# Mutations at the interface between a minibinder and shikimate kinase

The target is shikimate kinase from a Planctomycetota bacterium, or possibly one domain of it.

Target sequence: MSAAIVLIGPRAAGKTTLGRRLAEQLGCDFVDADALLERRHGRTIADWLRADSAGFRRAEAALLGELLARSDAVVALGGGIVEDTECRNRLAAHPRVIALRAPVPELIARQRGSDRPPLTELPPDQETAAVWKRRFPRYHEACRGRWVDTAGSEEQAYERLLAAVRGLQSLPPTRGGAAGSSSGS

Starting minibinder, 70 residues: QYSPKQRKILKDAEEFFSKVYRKLNKAKKKNGKKPISKEKFEELIKDFPKDMVKDVDIDEFIKILLKKLQ

The two are predicted to dock like this:
Amino acid sequence: MSAAIVLIGPRAAGKTTLGRRLAEQLGCDFVDADALLERRHGRTIADWLRADSAGFRRAEAALLGELLARSDAVVALGGGIVEDTECRNRLAAHPRVIALRAPVPELIARQRGSDRPPLTELPPDQETAAVWKRRFPRYHEACRGRWVDTAGSEEQAYERLLAAVRGLQSLPPTRGGAAGSSSGS
Amino acid sequence: QYSPKQRKILKDAEEFFSKVYRKLNKAKKKNGKKPISKEKFEELIKDFPKDMVKDVDIDEFIKILLKKLQ
């Protein structure tokens, strides 16, 4: 039994598409956190964010604790999960977090036609760029630098994701104590 | 071998991280802390996607790095 593989990153980076495919290949469950929140609370995230964004963020944070305790699952988290400092700290402590990214123009193109409510007063293209700029360091912290570029074809993106997942399994077992790396080369 | 585009990416990243290093140490000094060594800084940034430096809010990045160094 392995700790859940957790996917973070901006909207349209490929978390759901690639995450579902990954779970299928690994023979484990796929959980879309946003879809689960909508199902449990009987409302769309769009409506929830408009009516009570703080309440949405609290529910999102509560679900995160449940999802990080999962084993043998792939979990896709909402793009805004990293805004909360405590959620970011929990993600950074989790061993199997990967952040998906794509070039900002590609994220913009993938998001055109979305009816998700705006996060800012900016026009949609400028909003995507501004939100990304602010959130990028937070994704970087949360995933501890484990990025996967999803530019290009779905097949190419999936191959990179699978390679990153296999790389997590190759990480050194521990980093504890005075038994750290002491020999010089 | 690097293409001209790849060389520009690396050059922009070097300039960006030099600025980050200076700003980080300035912020540490302001908080009464010793500067970070070049070696420790290189380790801190080794996994940062170099092609994304122009899409990053530098002040947010400094805040994250300061927390990591606590």

The site centres on the target's helical residues between W132 and E141, flanked by R88, V104 and the strand residues R101, W147 and D149. The binder meets it with helix 3 and the preceding loop. All structures and binding effects described here are computed, not measured. Each mutant is compared with the template, the best design so far.

## M to E at position 52

The binder's loop residue M52 lies against target R101, W132 and F136. With glutamate in its place, the binder's hold is predicted to loosen. No reliable pose emerges, probably because a carboxylate is costly to bury against aromatic rings.

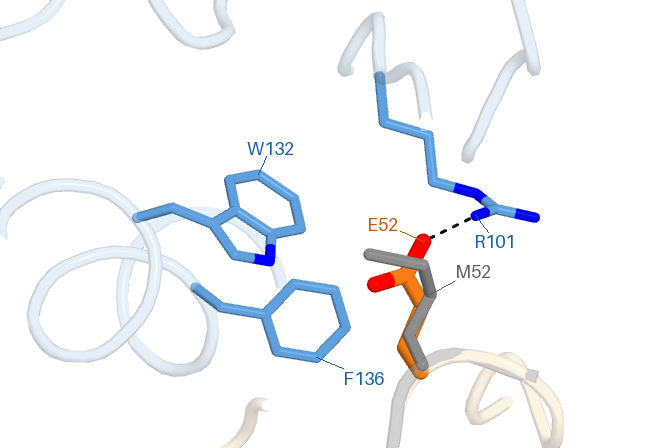
M to E at position 52, with the old side chain gray, the new one orange and target R101, W132 and F136 blue. The close-ups each come from a single predicted structure, whose polar contacts are dashed; only those that persist from model to model count as bonds in the text.

## D to Y at position 51

In the same loop, D51 forms a salt bridge with target R101. The predicted verdict on tyrosine here is weaker binding. The mutant cannot be placed with confidence, and the loss of the charge pair is a plausible cause.

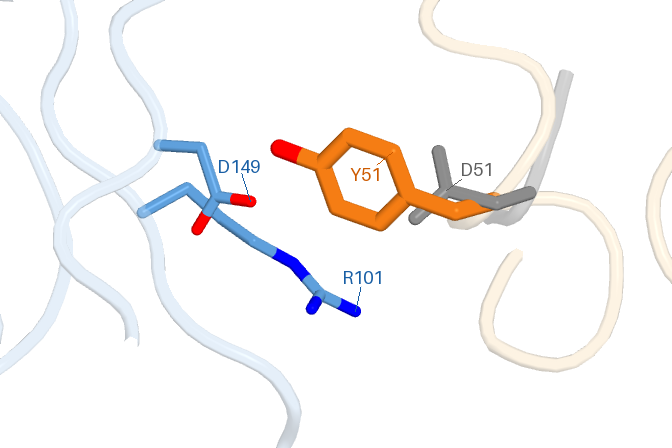
D to Y at position 51, beside target R101 and D149.

## D to N at position 55

Binder D55, also in the loop, rests on target W132. Asparagine is expected to leave the binder holding more tightly, and this mutant becomes the template. N55 only grazes target V104, W132, K133 and F136, while binder K67 gains a hydrogen bond to target N89 and a salt bridge with E141. A neutral amide may suit the largely nonpolar surroundings of position 55 better than a charge.

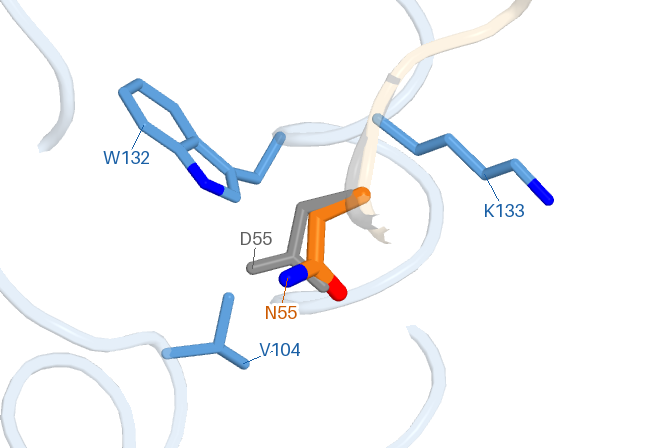
D to N at position 55, beside target V104, W132 and K133.

## K to M at position 68

K68, in binder helix 3, has no stable contact with the target. The computed consequence of methionine here is improved binding, and the mutation is kept. M68 meets target H140, E141 and R144, suggesting that a flexible nonpolar chain settles where lysine does not. The pose also shifts: binder L44 gains a backbone hydrogen bond to target H140, and binder F48 and M52 reach target W147 and V104 respectively. Binder D47 and V56 lose their respective contacts with target G145 and F136.

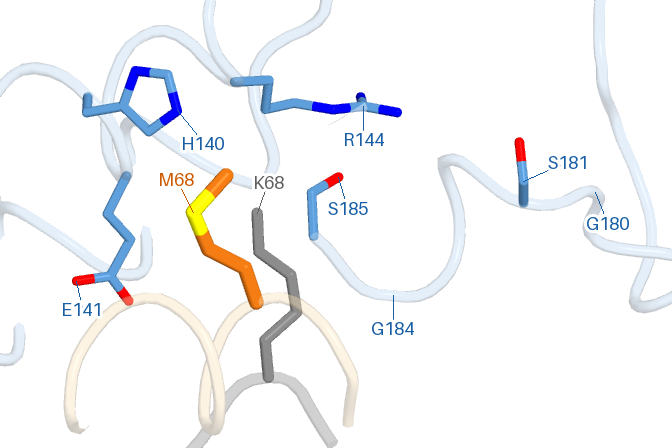
K to M at position 68, with target residues including H140, E141 and R144.

## P to Q at position 49 and F to Y at position 61

The binder's loop residue P49 sits against target R101, F136 and W147, while its helix 3 residue F61 covers target P137 and H140. When glutamine and tyrosine replace them, the modelled hold loosens greatly. No dependable pose remains. Both mutations add polarity at packing positions, but this mutant cannot separate their effects.

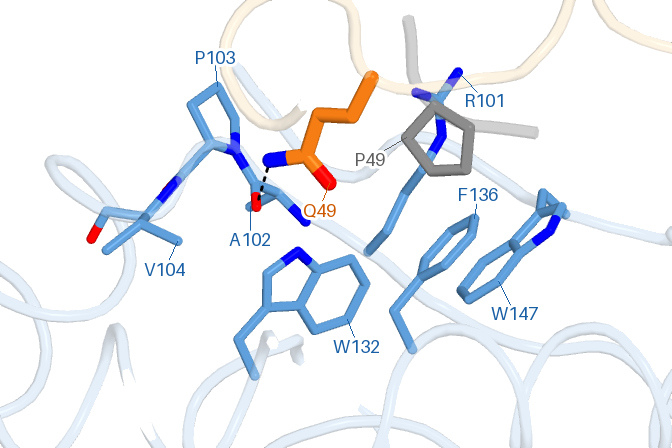
P to Q at position 49, with target residues including R101, F136 and W147.

## F to Y at position 61

Here tyrosine alone replaces binder F61, which touches target P137 and H140. The computed verdict is much weaker binding. Y61 retains H140 but loses P137, the pose shifts, and binder M52 parts from target V104. The added hydroxyl appears too polar or too bulky for this space, and could by itself account for the preceding result.

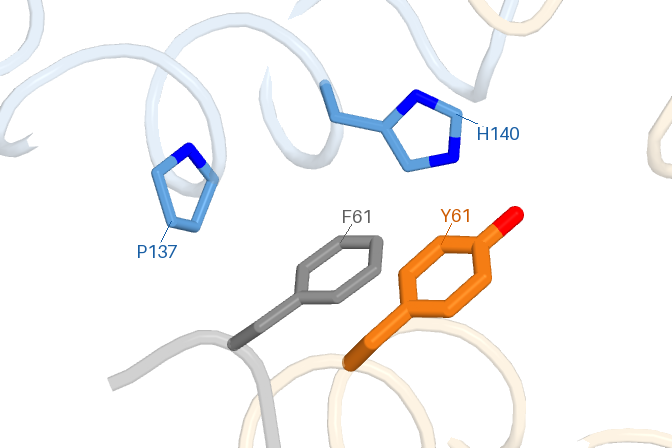
F to Y at position 61, beside target P137 and H140.

## P to N at position 49

Asparagine replaces binder P49, the neighbour of target R101, F136 and W147. This is expected to leave the binder far less tightly bound. No convincing pose is found. Proline probably both stiffens the loop and offers the aromatic residues a compact nonpolar ring, neither of which an amide side chain does.

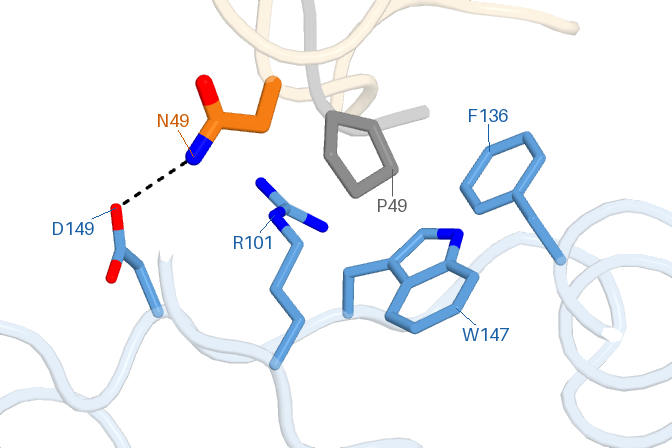
P to N at position 49, beside target R101, F136, W147 and D149.

## I to K at position 64

I64, in binder helix 3, contacts target P137, R138 and E141. For lysine, the predicted consequence is a large loss of binding. The mutant has no well-defined pose. Although lysine might pair with target E141, it likely pays more for bringing a long, positively charged chain into a packed space near R138.

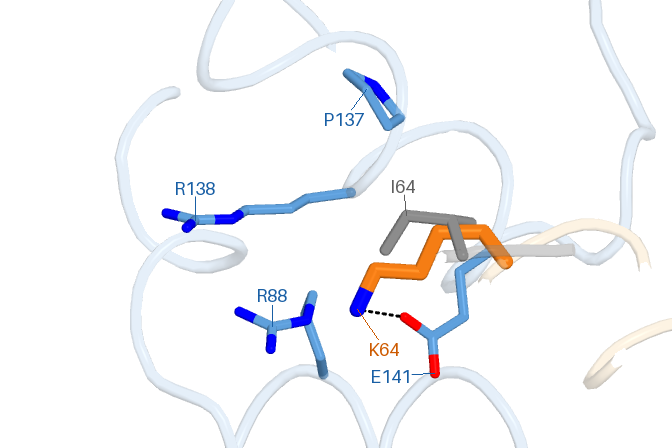
I to K at position 64, beside target R88, P137, R138 and E141.

## M to Y at position 52

In the current template, M52 touches target V104, W132 and F136. With tyrosine present, the predicted hold stays about the same, and the template keeps methionine. Y52 retains V104 and F136, loses W132 and forms a hydrogen bond to the backbone of target A102. These changes may cancel, and the position seems to tolerate bulk better than negative charge.

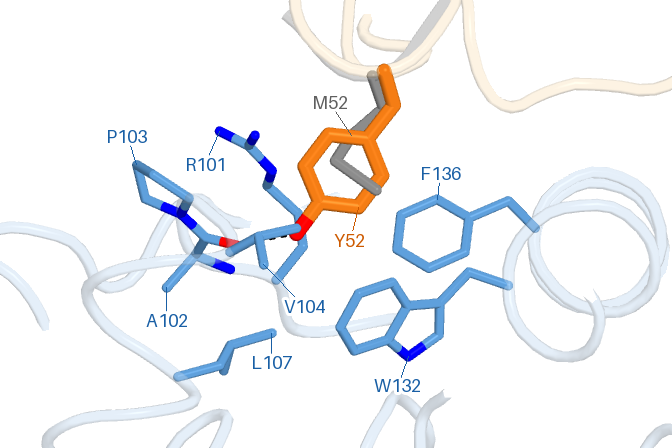
M to Y at position 52, with target residues including A102, V104, W132 and F136.

## E to Q at position 43 and F to D at position 48

E43, in binder helix 2, forms a hydrogen bond to target S181, and the binder's loop residue F48 lies against target F136, H140 and W147. The modelled verdict on glutamine and aspartate together is far poorer binding. The bound arrangement becomes uncertain. Exchanging an aromatic ring for a small charged group is the more drastic change, but neither mutation is tested alone.

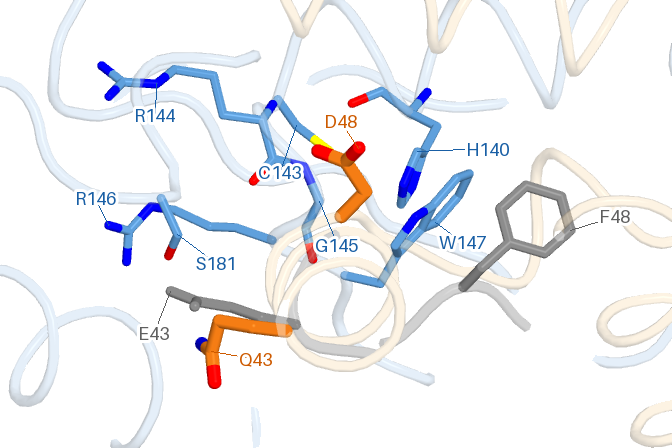
E to Q at position 43 and F to D at position 48, laid onto the template's pose, with target residues including H140, W147 and S181.

## I to V at position 64

Valine shortens binder I64, which meets target P137, R138 and E141, by one carbon. It is predicted to leave the binder more tightly bound, and joins the template. V64 keeps P137 and E141 but no longer reaches R138. A smaller nonpolar group may fit more easily, although the contacts alone do not explain the gain.

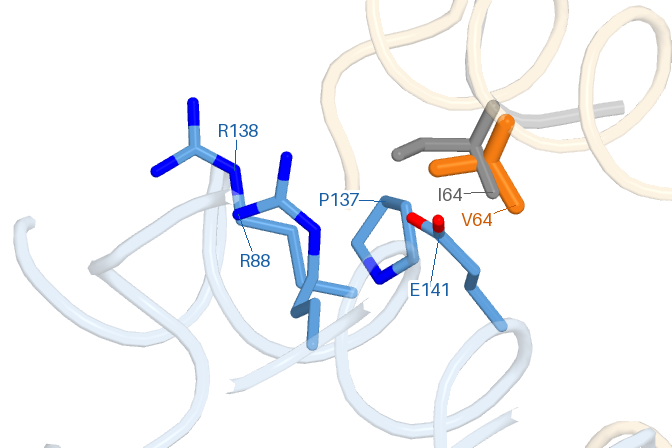
I to V at position 64, beside target R88, P137, R138 and E141.

## D to S at position 51

Serine replaces binder D51, the salt-bridge partner of target R101. The computed consequence is that binding worsens. S51 makes no lasting contact with the target. Since both a small and a large neutral replacement fare worse, the negative charge is probably what matters.

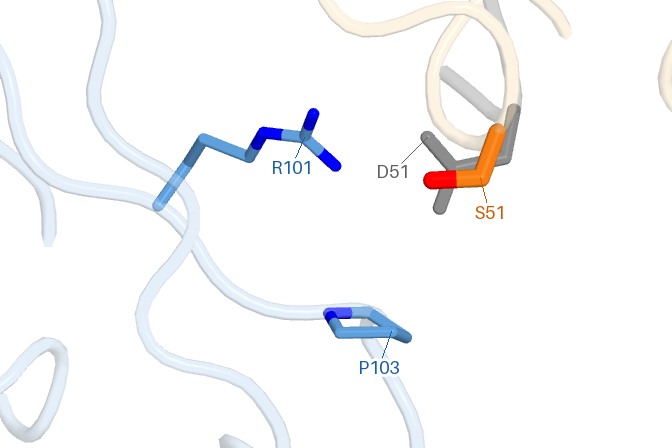
D to S at position 51, beside target R101 and P103.

## F to L at position 61 and K to R at position 67

Binder F61 contacts target P137 and H140. Further along helix 3, K67 packs and pairs with target E141, forms a hydrogen bond to N89 and lies near the like-charged R88. Provided leucine and arginine are present, the hold is predicted to tighten, and both are carried forward.

L61 touches only target P137, while R67 keeps the E141 salt bridge, stays near R88 and loses N89. Binder D47 and M52 gain target G145 and W147 respectively, whereas binder F48 loses target F136 and W147, and binder L44 loses its bond to target H140. The gain may reflect repacking, but this mutant alone cannot assign it to either mutation.

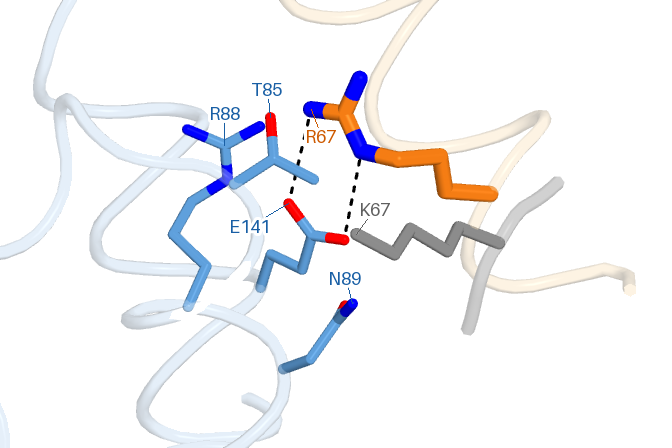
K to R at position 67, beside target T85, R88, N89 and E141.

## N to E at position 55 and R to K at position 67

Binder N55 now rests on target V104 and F136, and binder R67 pairs with target E141. The predicted verdict on glutamate and lysine together is much worse binding. E55 merely brushes target K133, while K67 keeps the salt bridge and regains target N89. A penalty for negative charge at position 55 would agree with the earlier preference for asparagine over aspartate, though the two mutations are not separated.

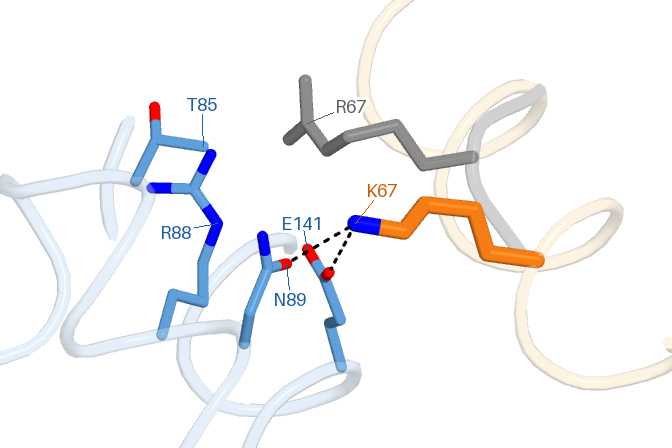
R to K at position 67, beside target T85, R88, N89 and E141.

## L to F at position 61

Phenylalanine returns in place of binder L61, which touches target P137. It is expected to leave the binder less tightly bound, so leucine stays. F61 regains target H140, and binder L44 and F48 recover contacts with target H140 and W147 respectively, but binder M52 loses W147. This comparison isolates a preference for leucine when R67 is present. The contacts do not readily explain it, although a smaller side chain may let the helix sit more comfortably.

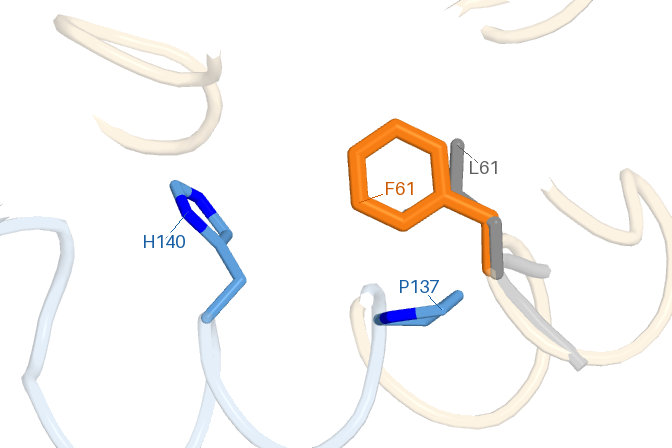
L to F at position 61, beside target P137 and H140.

## The resulting design

The best design carries D to N at position 55, F to L at position 61, I to V at position 64, K to R at position 67 and K to M at position 68. It is predicted to bind far better than the starting design, and its interface is modelled with confidence.

Final sequence: QYSPKQRKILKDAEEFFSKVYRKLNKAKKKNGKKPISKEKFEELIKDFPKDMVKNVDIDELIKVLLRMLQ

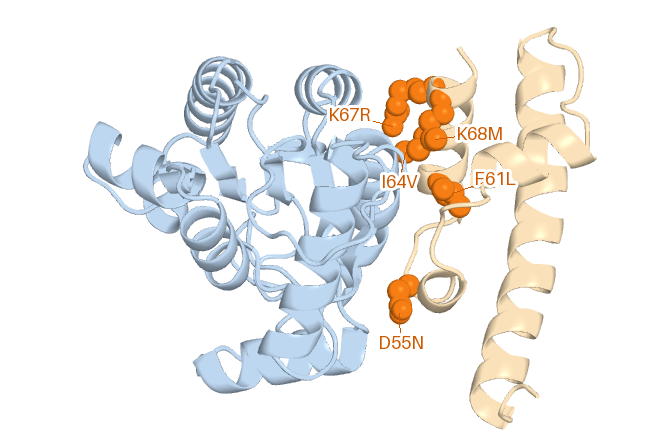
The whole final complex, with the target pale blue, the binder pale orange and the side chains that differ from the start as orange spheres.

## What the target wants from a binder

The predictions favor a mostly nonpolar binder surface over target F136, P137, H140 and W147. In the binder's loop, this means proline at position 49, methionine or tyrosine at 52, neutral asparagine at 55 and probably phenylalanine at 48. In helix 3, it means modestly sized aliphatic residues, L61 and V64, over target P137, with methionine at position 68 against target H140.

Charge pairs surround this surface. The best supported joins binder D51 to target R101. Binder E60 and R67 pair with target R138 and E141 respectively, although their individual contributions are not established.

The predictions disfavor removing the charge at binder position 51, or introducing glutamate at 52, asparagine at 49, tyrosine at 61 or lysine at 64. Acidic residues at 55, and less certainly at 48, also appear unfavorable.